Designing a nanobody against an Entotheonella acetyltransferase

Our target is an acetyltransferase from Entotheonella: MGEGVWIRKHAIIGTNVAIGHYTHIGKKAEIGDTVADLYGVSIGDWSSIGKHTTIGFNVLVGHYTTVRKKVRIGNLVTIGDYVYIGKKAEICDGTVIPDYSVIPPNTKVGCP

Our starting binder is a nanobody of 119 residues: QVKLQESGGGLVQPGGSLRLSCASSVPVSYLEEMGWYRQAPGKQRELVAGIVIYGRIFYADSVKGRFTISRDDAKNTVFLQMNSLTTEDTAVYYCNAEGWPRRDDEDYWGQGTQVTVSS

Predicted complex (target, then binder):
């Protein structure tokens, strides 16, 4: 856990989750897996994960990145720096979201 | 609490133009997202356009090239310029805001303004 991290009520943080400095985790967000032998999640500094957002395992989220509420992020996802992911978006397994990307609300990316 | 008030809706002929306004009770420059949604009868509410942090803008495919979103920070107002309107654009248009205060995920919605495109 970085300095100045703020984790809101009822968020579920898995065992292998690293959260950068001054990053905010919204209410009831679910990040990572509680199974100790799975690869973890890394979330950069100055980032935010919205309420009810779910993140699987083996996920990287960069710095200065905003993920809004009710976003579904799968497994093996890489999200860069300065990314904005709108509410209710879905980022499916194996997707790479480059730095500075804007994903509009309700958009599916990398999904079959 | 953020209060949003839309205006500028009305009846217009196909091919016409309308400009919607959304006034905000808080500085729009501090909001992380403002945008426009619309809902036609019997349909789900859908995204039209948005403006987010660092000034980035997105549009739904159906309106790209015809609609323009803009923001006036001094007036705490967001605008939607709608050109080349068709009957498919008939809907109630809602202003939406997020990220007040910073990093908060609460949605704020206006009451909506009716746009009717009819000959």

Let's look at the site, which is built from target loops. One part is positively charged, with K51, R68, K69 and K87, and it meets acidic residues from the binder's CDR1 and CDR3 loops. The other is aromatic and nonpolar, with Y82, Y84, V102, P104 and P105, and it mostly meets CDR2. Numbering runs sequentially along each chain and follows no antibody scheme.

Every structure and outcome here is computed, with nothing measured. Each trial edits the current lead, meaning the best design so far. Edited residues always belong to the binder, and the partners they touch belong to the target.

1. We begin with E32->D, I53->L, P101->V and D105->E. E32 forms a salt bridge with R68, I53 rests on Y84, and P101 has no regular partner. D105 also pairs with R68 and lies along G50, K51 and K69. Predicted binding is improved, and this becomes the current lead. Both salt bridges survive, D32 now leans on R68, L53 reaches T66, and E105 adds a hydrogen bond to the backbone of K69, although binder N96 and R103 lose contacts. A closer fit around target R68 may explain the gain, but no single edit can take the credit.

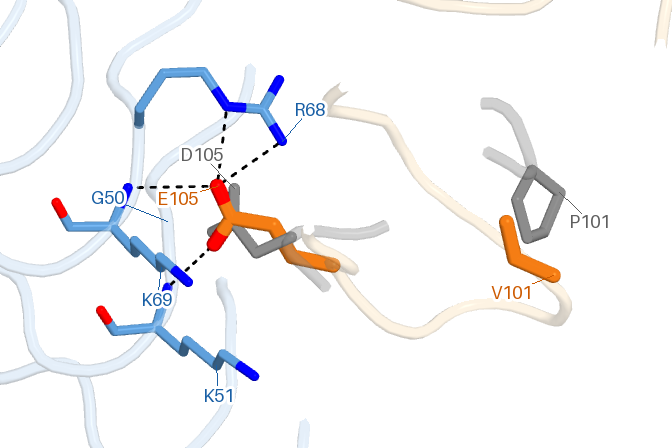
D105->E and P101->V near target G50, K51, R68 and K69, with old side chains gray, new ones orange and target residues blue. Here and below, any dashes link polar atoms that lie close in one sampled model; the text goes by what most predictions agree on, which may be fewer bonds.

2. Now take Y54->E, E98->Q, D104->N and D107->L. Y54 sits against Y82, and the acids all make salt bridges: E98 with R68 and K87, D104 with K27, and D107 with K69 and K87. Predicted binding is greatly reduced, and the binder cannot be placed reliably. Removing three negative charges opposite a positive surface is a plausible cause, though the lost tyrosine may matter too.

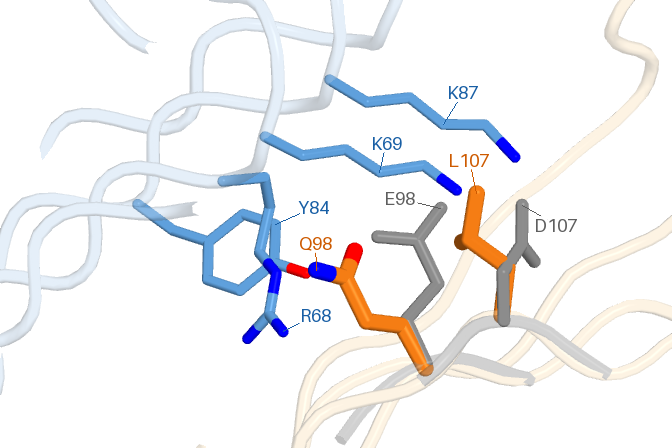
E98->Q and D107->L, laid onto the earlier pose, with target R68, K69, Y84 and K87.

3. Consider D107->E alone, at the aspartate that pairs with K69 and K87. The edit is predicted to be beneficial and joins the current lead. Glutamate keeps both salt bridges and also nestles against both lysines, while binder W100 picks up G26. The extra carbon probably lets the same charge reach its partners more comfortably.

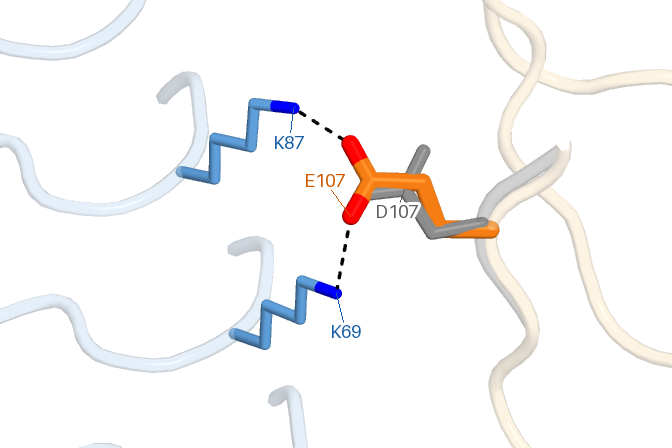
D107->E with target K69 and K87.

4. F58->L replaces a ring that lies across V102, P104 and P105. Predicted binding is sharply reduced, leaving no dependable pose. Leucine is hydrophobic too, so we can infer that this patch prefers the breadth of an aromatic ring, a common partner for proline.

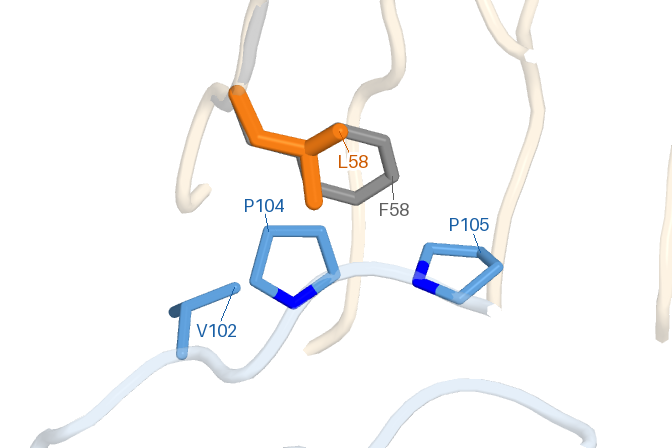
F58->L, laid onto the earlier pose, with target V102, P104 and P105.

5. Here we have V52->P, L53->H, F58->G and R103->K. V52 touches Y84 and V102, L53 touches Y84, F58 covers the valine and proline patch, and R103 meets W6 and R8. The set is predicted to be strongly deleterious, and its placement is uncertain. Given trial 4, losing the ring could be enough, and proline may also distort CDR2.

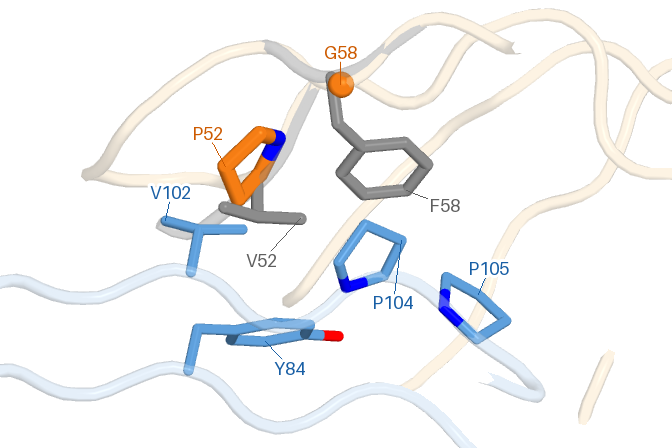
F58->G and V52->P, laid onto the earlier pose, with target Y84, V102, P104 and P105.

6. Next come D32->T, L53->I, Y54->E and R103->T. D32 pairs with R68, L53 and Y54 lean on Y84 and Y82 respectively, and R103 meets W6 and R8. We get greatly reduced predicted binding. T32 touches R68 without a salt bridge, I53 and E54 lose their hold, and T103 only grazes R8. Losses on both the charged and aromatic surfaces probably add up.

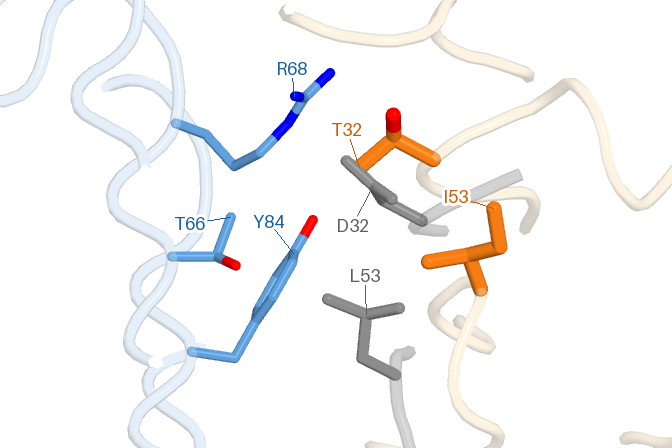
D32->T and L53->I with target T66, R68 and Y84.

7. What about V52->R, at the valine tucked against Y84 and V102? Predicted binding is severely reduced, and no reliable arrangement emerges. A long, charged side chain probably fits poorly into this compact, nonpolar contact.

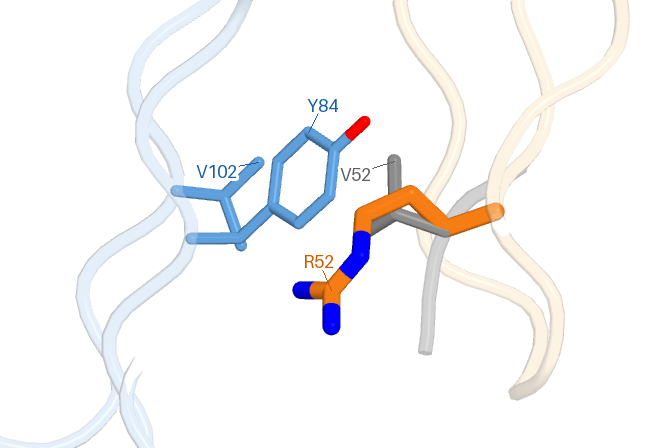
V52->R, laid onto the earlier pose, with target Y84 and V102.

8. This trial combines L31->F, W100->P and D104->G. L31 has no regular partner, W100 covers H24, G26 and S48, and D104 pairs with R8 and K27. Predicted binding is improved, so all three edits enter the current lead. F31 still has no partner, P100 only brushes R68, and the backbone of G104 hydrogen-bonds to K51. Elsewhere, binder G99 gains a backbone hydrogen bond to R68 and L53 regains T66, while several other contacts disappear. Proline and glycine may reshape CDR3 to suit the charged patch, but their effects are not isolated.

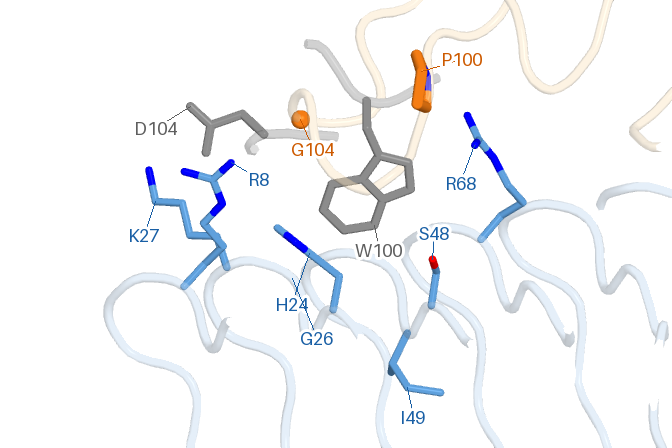
W100->P and D104->G with target R8, H24, G26, K27, S48 and R68.

9. D32->Y changes an aspartate that forms a salt bridge with R68. It is predicted to be highly deleterious. Tyrosine lies against T66 and R68, but the salt bridge goes, and binder V52, L53 and V101 lose contacts. The ring seems a poor substitute for the charge, and its bulk may displace CDR2.

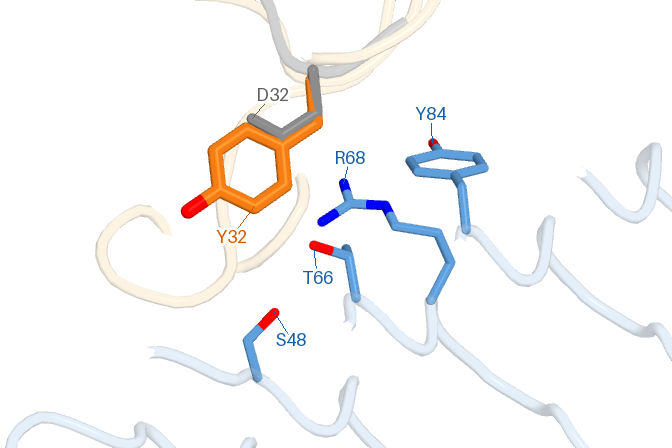
D32->Y with target S48, T66, R68 and Y84.

10. Now consider Y54->L, R56->H and G99->A. Y54 touches Y82, while R56 hydrogen-bonds to the backbone of target Y82 and Y100 and rests on V102. G99 bonds to R68 through its own backbone. Predicted binding is reduced. A99 keeps its bond, but L54 leaves Y82, H56 retains only V102, and binder V52 and L53 lose contacts. CDR2 has probably loosened, with histidine too short to make arginine's hydrogen bonds.

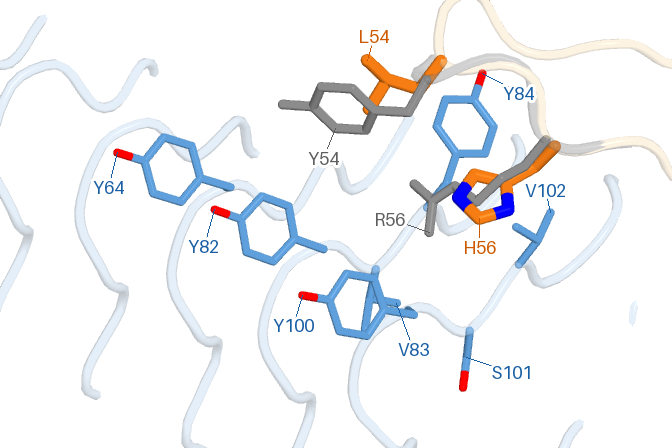
R56->H and Y54->L with target Y82, Y84, Y100 and V102.

11. With D32->I, Y54->V and R56->W, we edit the salt bridge to R68, the contact with Y82, and the bonds to the backbone of Y82 and Y100. The result is a large reduction in predicted binding. I32 touches R68 and Y84, V54 has no lasting contact, and W56 keeps only V102. Binder E33 now pairs with R68, yet nonpolar contact apparently cannot make up for what is lost.

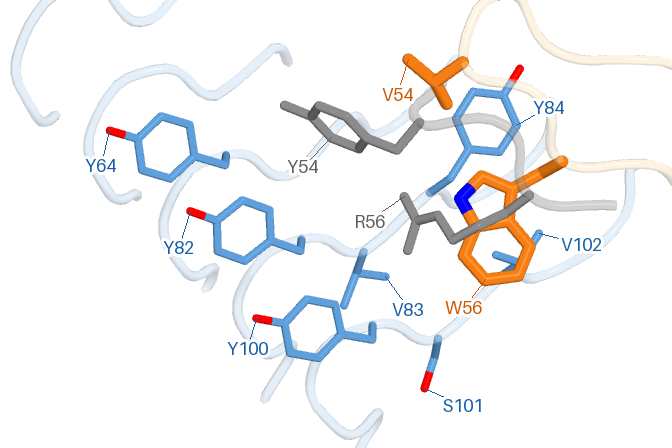
R56->W and Y54->V with target Y82, Y84, Y100 and V102.

12. G99->D puts an acid where the binder's backbone hydrogen-bonds to R68. Predicted binding is essentially unchanged, and the current lead stays. D99 makes the same bond and gains no salt bridge, which suggests that extra negative charge does little without a partner.

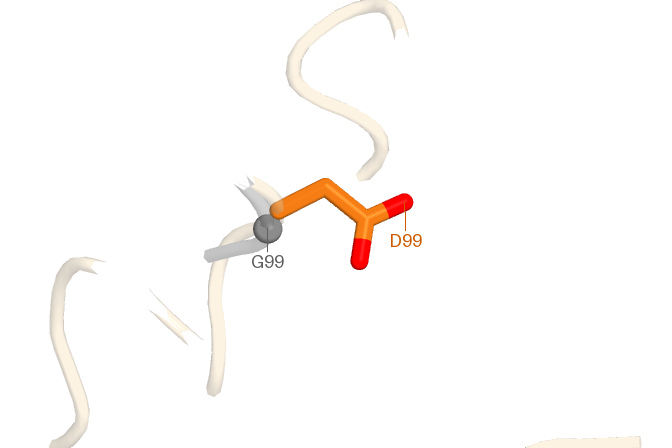
G99->D, with no target residue close enough to be drawn.

13. Next we have D32->R, L53->I and E98->P. D32 pairs with R68, L53 touches T66 and Y84, and E98 pairs with R68 and K87. Together they are predicted to be strongly deleterious, with no trustworthy pose. Target R68 loses two acidic partners and would face another arginine, so repulsion is a likely contributor.

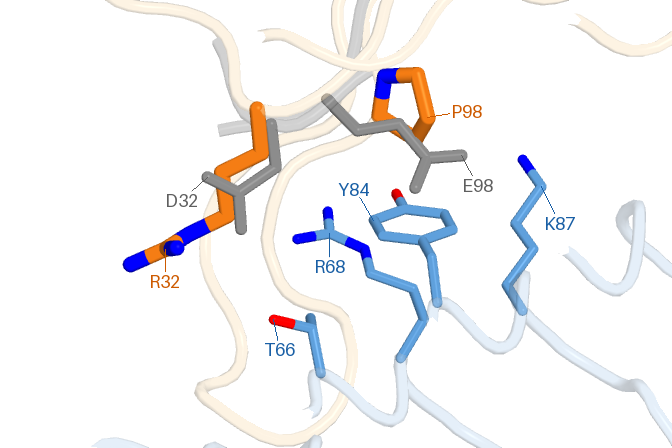
D32->R and E98->P, laid onto the earlier pose, with target T66, R68, Y84 and K87.

14. Take I57->T, F58->Y, G99->L and R103->Y. I57 and R103 have no regular partners in the current lead, F58 covers V102, P104 and P105, and the backbone of G99 bonds to R68. The combination is predicted to be about neutral and is not kept. Y58 covers the same patch, L99 keeps the bond, and T57 and Y103 remain unengaged. That fits the idea that position 58 needs an aromatic ring.

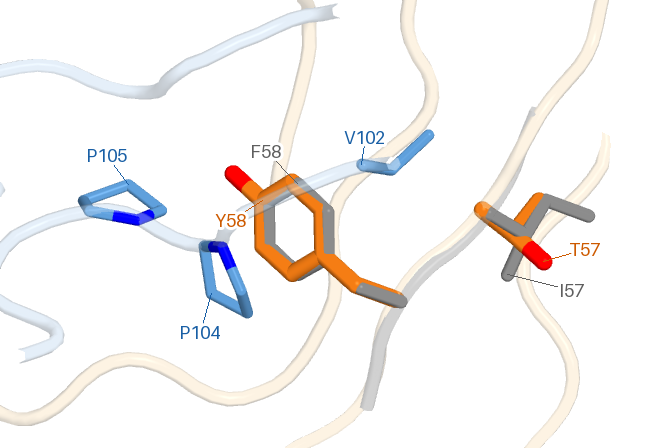
F58->Y and I57->T with target V102, P104 and P105.

15. L53->M changes the side chain resting on T66 and Y84. This leaves predicted binding about unchanged, so leucine stays. Methionine reaches the same partners, presumably because it is flexible and similarly nonpolar.

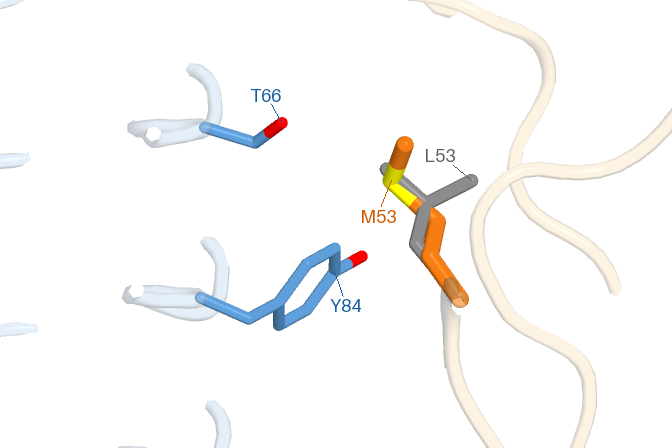
L53->M with target T66 and Y84.

16. Here the edits are V52->L, Y54->F, G99->A and V101->L. V52 touches Y84 and V102, Y54 touches Y82, G99 bonds to R68, and V101 sits against S48 and G50. Predicted binding comes out reduced. L52 and A99 keep their partners, but F54 leaves Y82 and L101 shifts to H24 and G26. Binder L53 also loses T66 and Y84. Modest changes in shape may together unsettle the fit, though we cannot single one out.

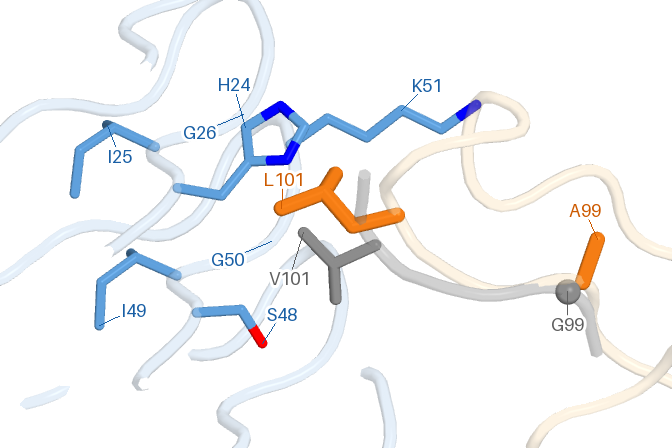
V101->L and G99->A with target H24, G26, S48 and G50.

17. Now for D32->L, E33->T and Y54->K. D32 pairs with R68, E33 lies against Y84 and hydrogen-bonds to it, and Y54 touches Y82. Predicted binding is greatly reduced, and the binder's position is unresolved. Removing two acids and adding a lysine probably makes a poor match for this positive site.

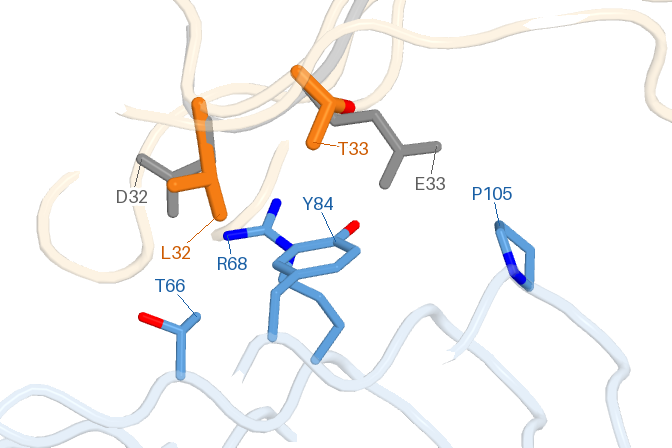
D32->L and E33->T, laid onto the earlier pose, with target T66, R68, Y84 and P105.

18. Consider R56->W, E98->F and E107->Q. R56 bonds to the backbone of Y82 and Y100, E98 pairs with R68 and K87, and E107 with K69 and K87. These edits are predicted to be severely deleterious, leaving no reliable complex to inspect. The likely reason is that the replacements cannot reproduce those salt bridges and hydrogen bonds.

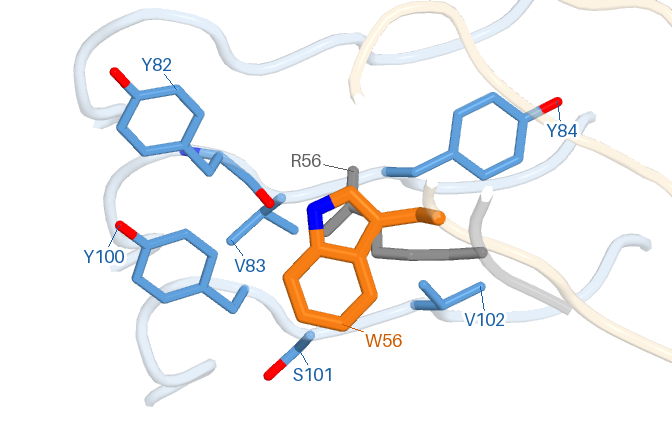
R56->W with target Y82, Y84, Y100 and V102.

The best design overall is the one from trial 8, carrying L31->F, E32->D, I53->L, W100->P, P101->V, D104->G, D105->E and D107->E. Its predicted binding is greatly improved over the start, and its interface is modelled with confidence.

Here is its sequence: QVKLQESGGGLVQPGGSLRLSCASSVPVSYFDEMGWYRQAPGKQRELVAGIVLYGRIFYADSVKGRFTISRDDAKNTVFLQMNSLTTEDTAVYYCNAEGPVRRGEEEYWGQGTQVTVSS

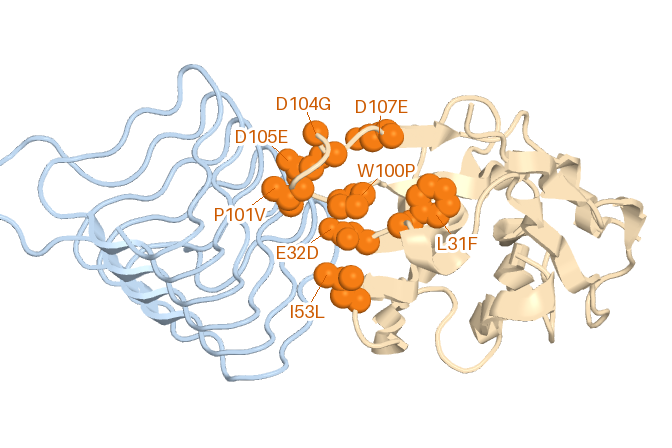
The final complex, with the target pale blue, the binder pale orange and side chains that differ from the start as orange spheres.

So what does this target want? The predictions favor well-placed acids opposite its positive patch. Binder D32, E98 and E105 converge on target R68, E98 also reaches K87, and E107 spans K69 and K87, where glutamate does better than aspartate. The CDR3 backbone adds hydrogen bonds at positions 99, 104 and 105. Proline at 100 and glycine at 104 are favored as part of a group, while position 99 accepts quite different side chains.

Across the nonpolar patch, the predictions favor a compact valine at binder position 52, leucine or methionine at 53, and an aromatic ring at 58. They also support keeping binder E33, Y54 and R56 against the target's tyrosines and backbone, although those three are only ever edited alongside others. What they advise against is stripping the acids from the positive patch, putting a bulky or positive residue at 32, placing arginine at 52, or giving up the ring at 58.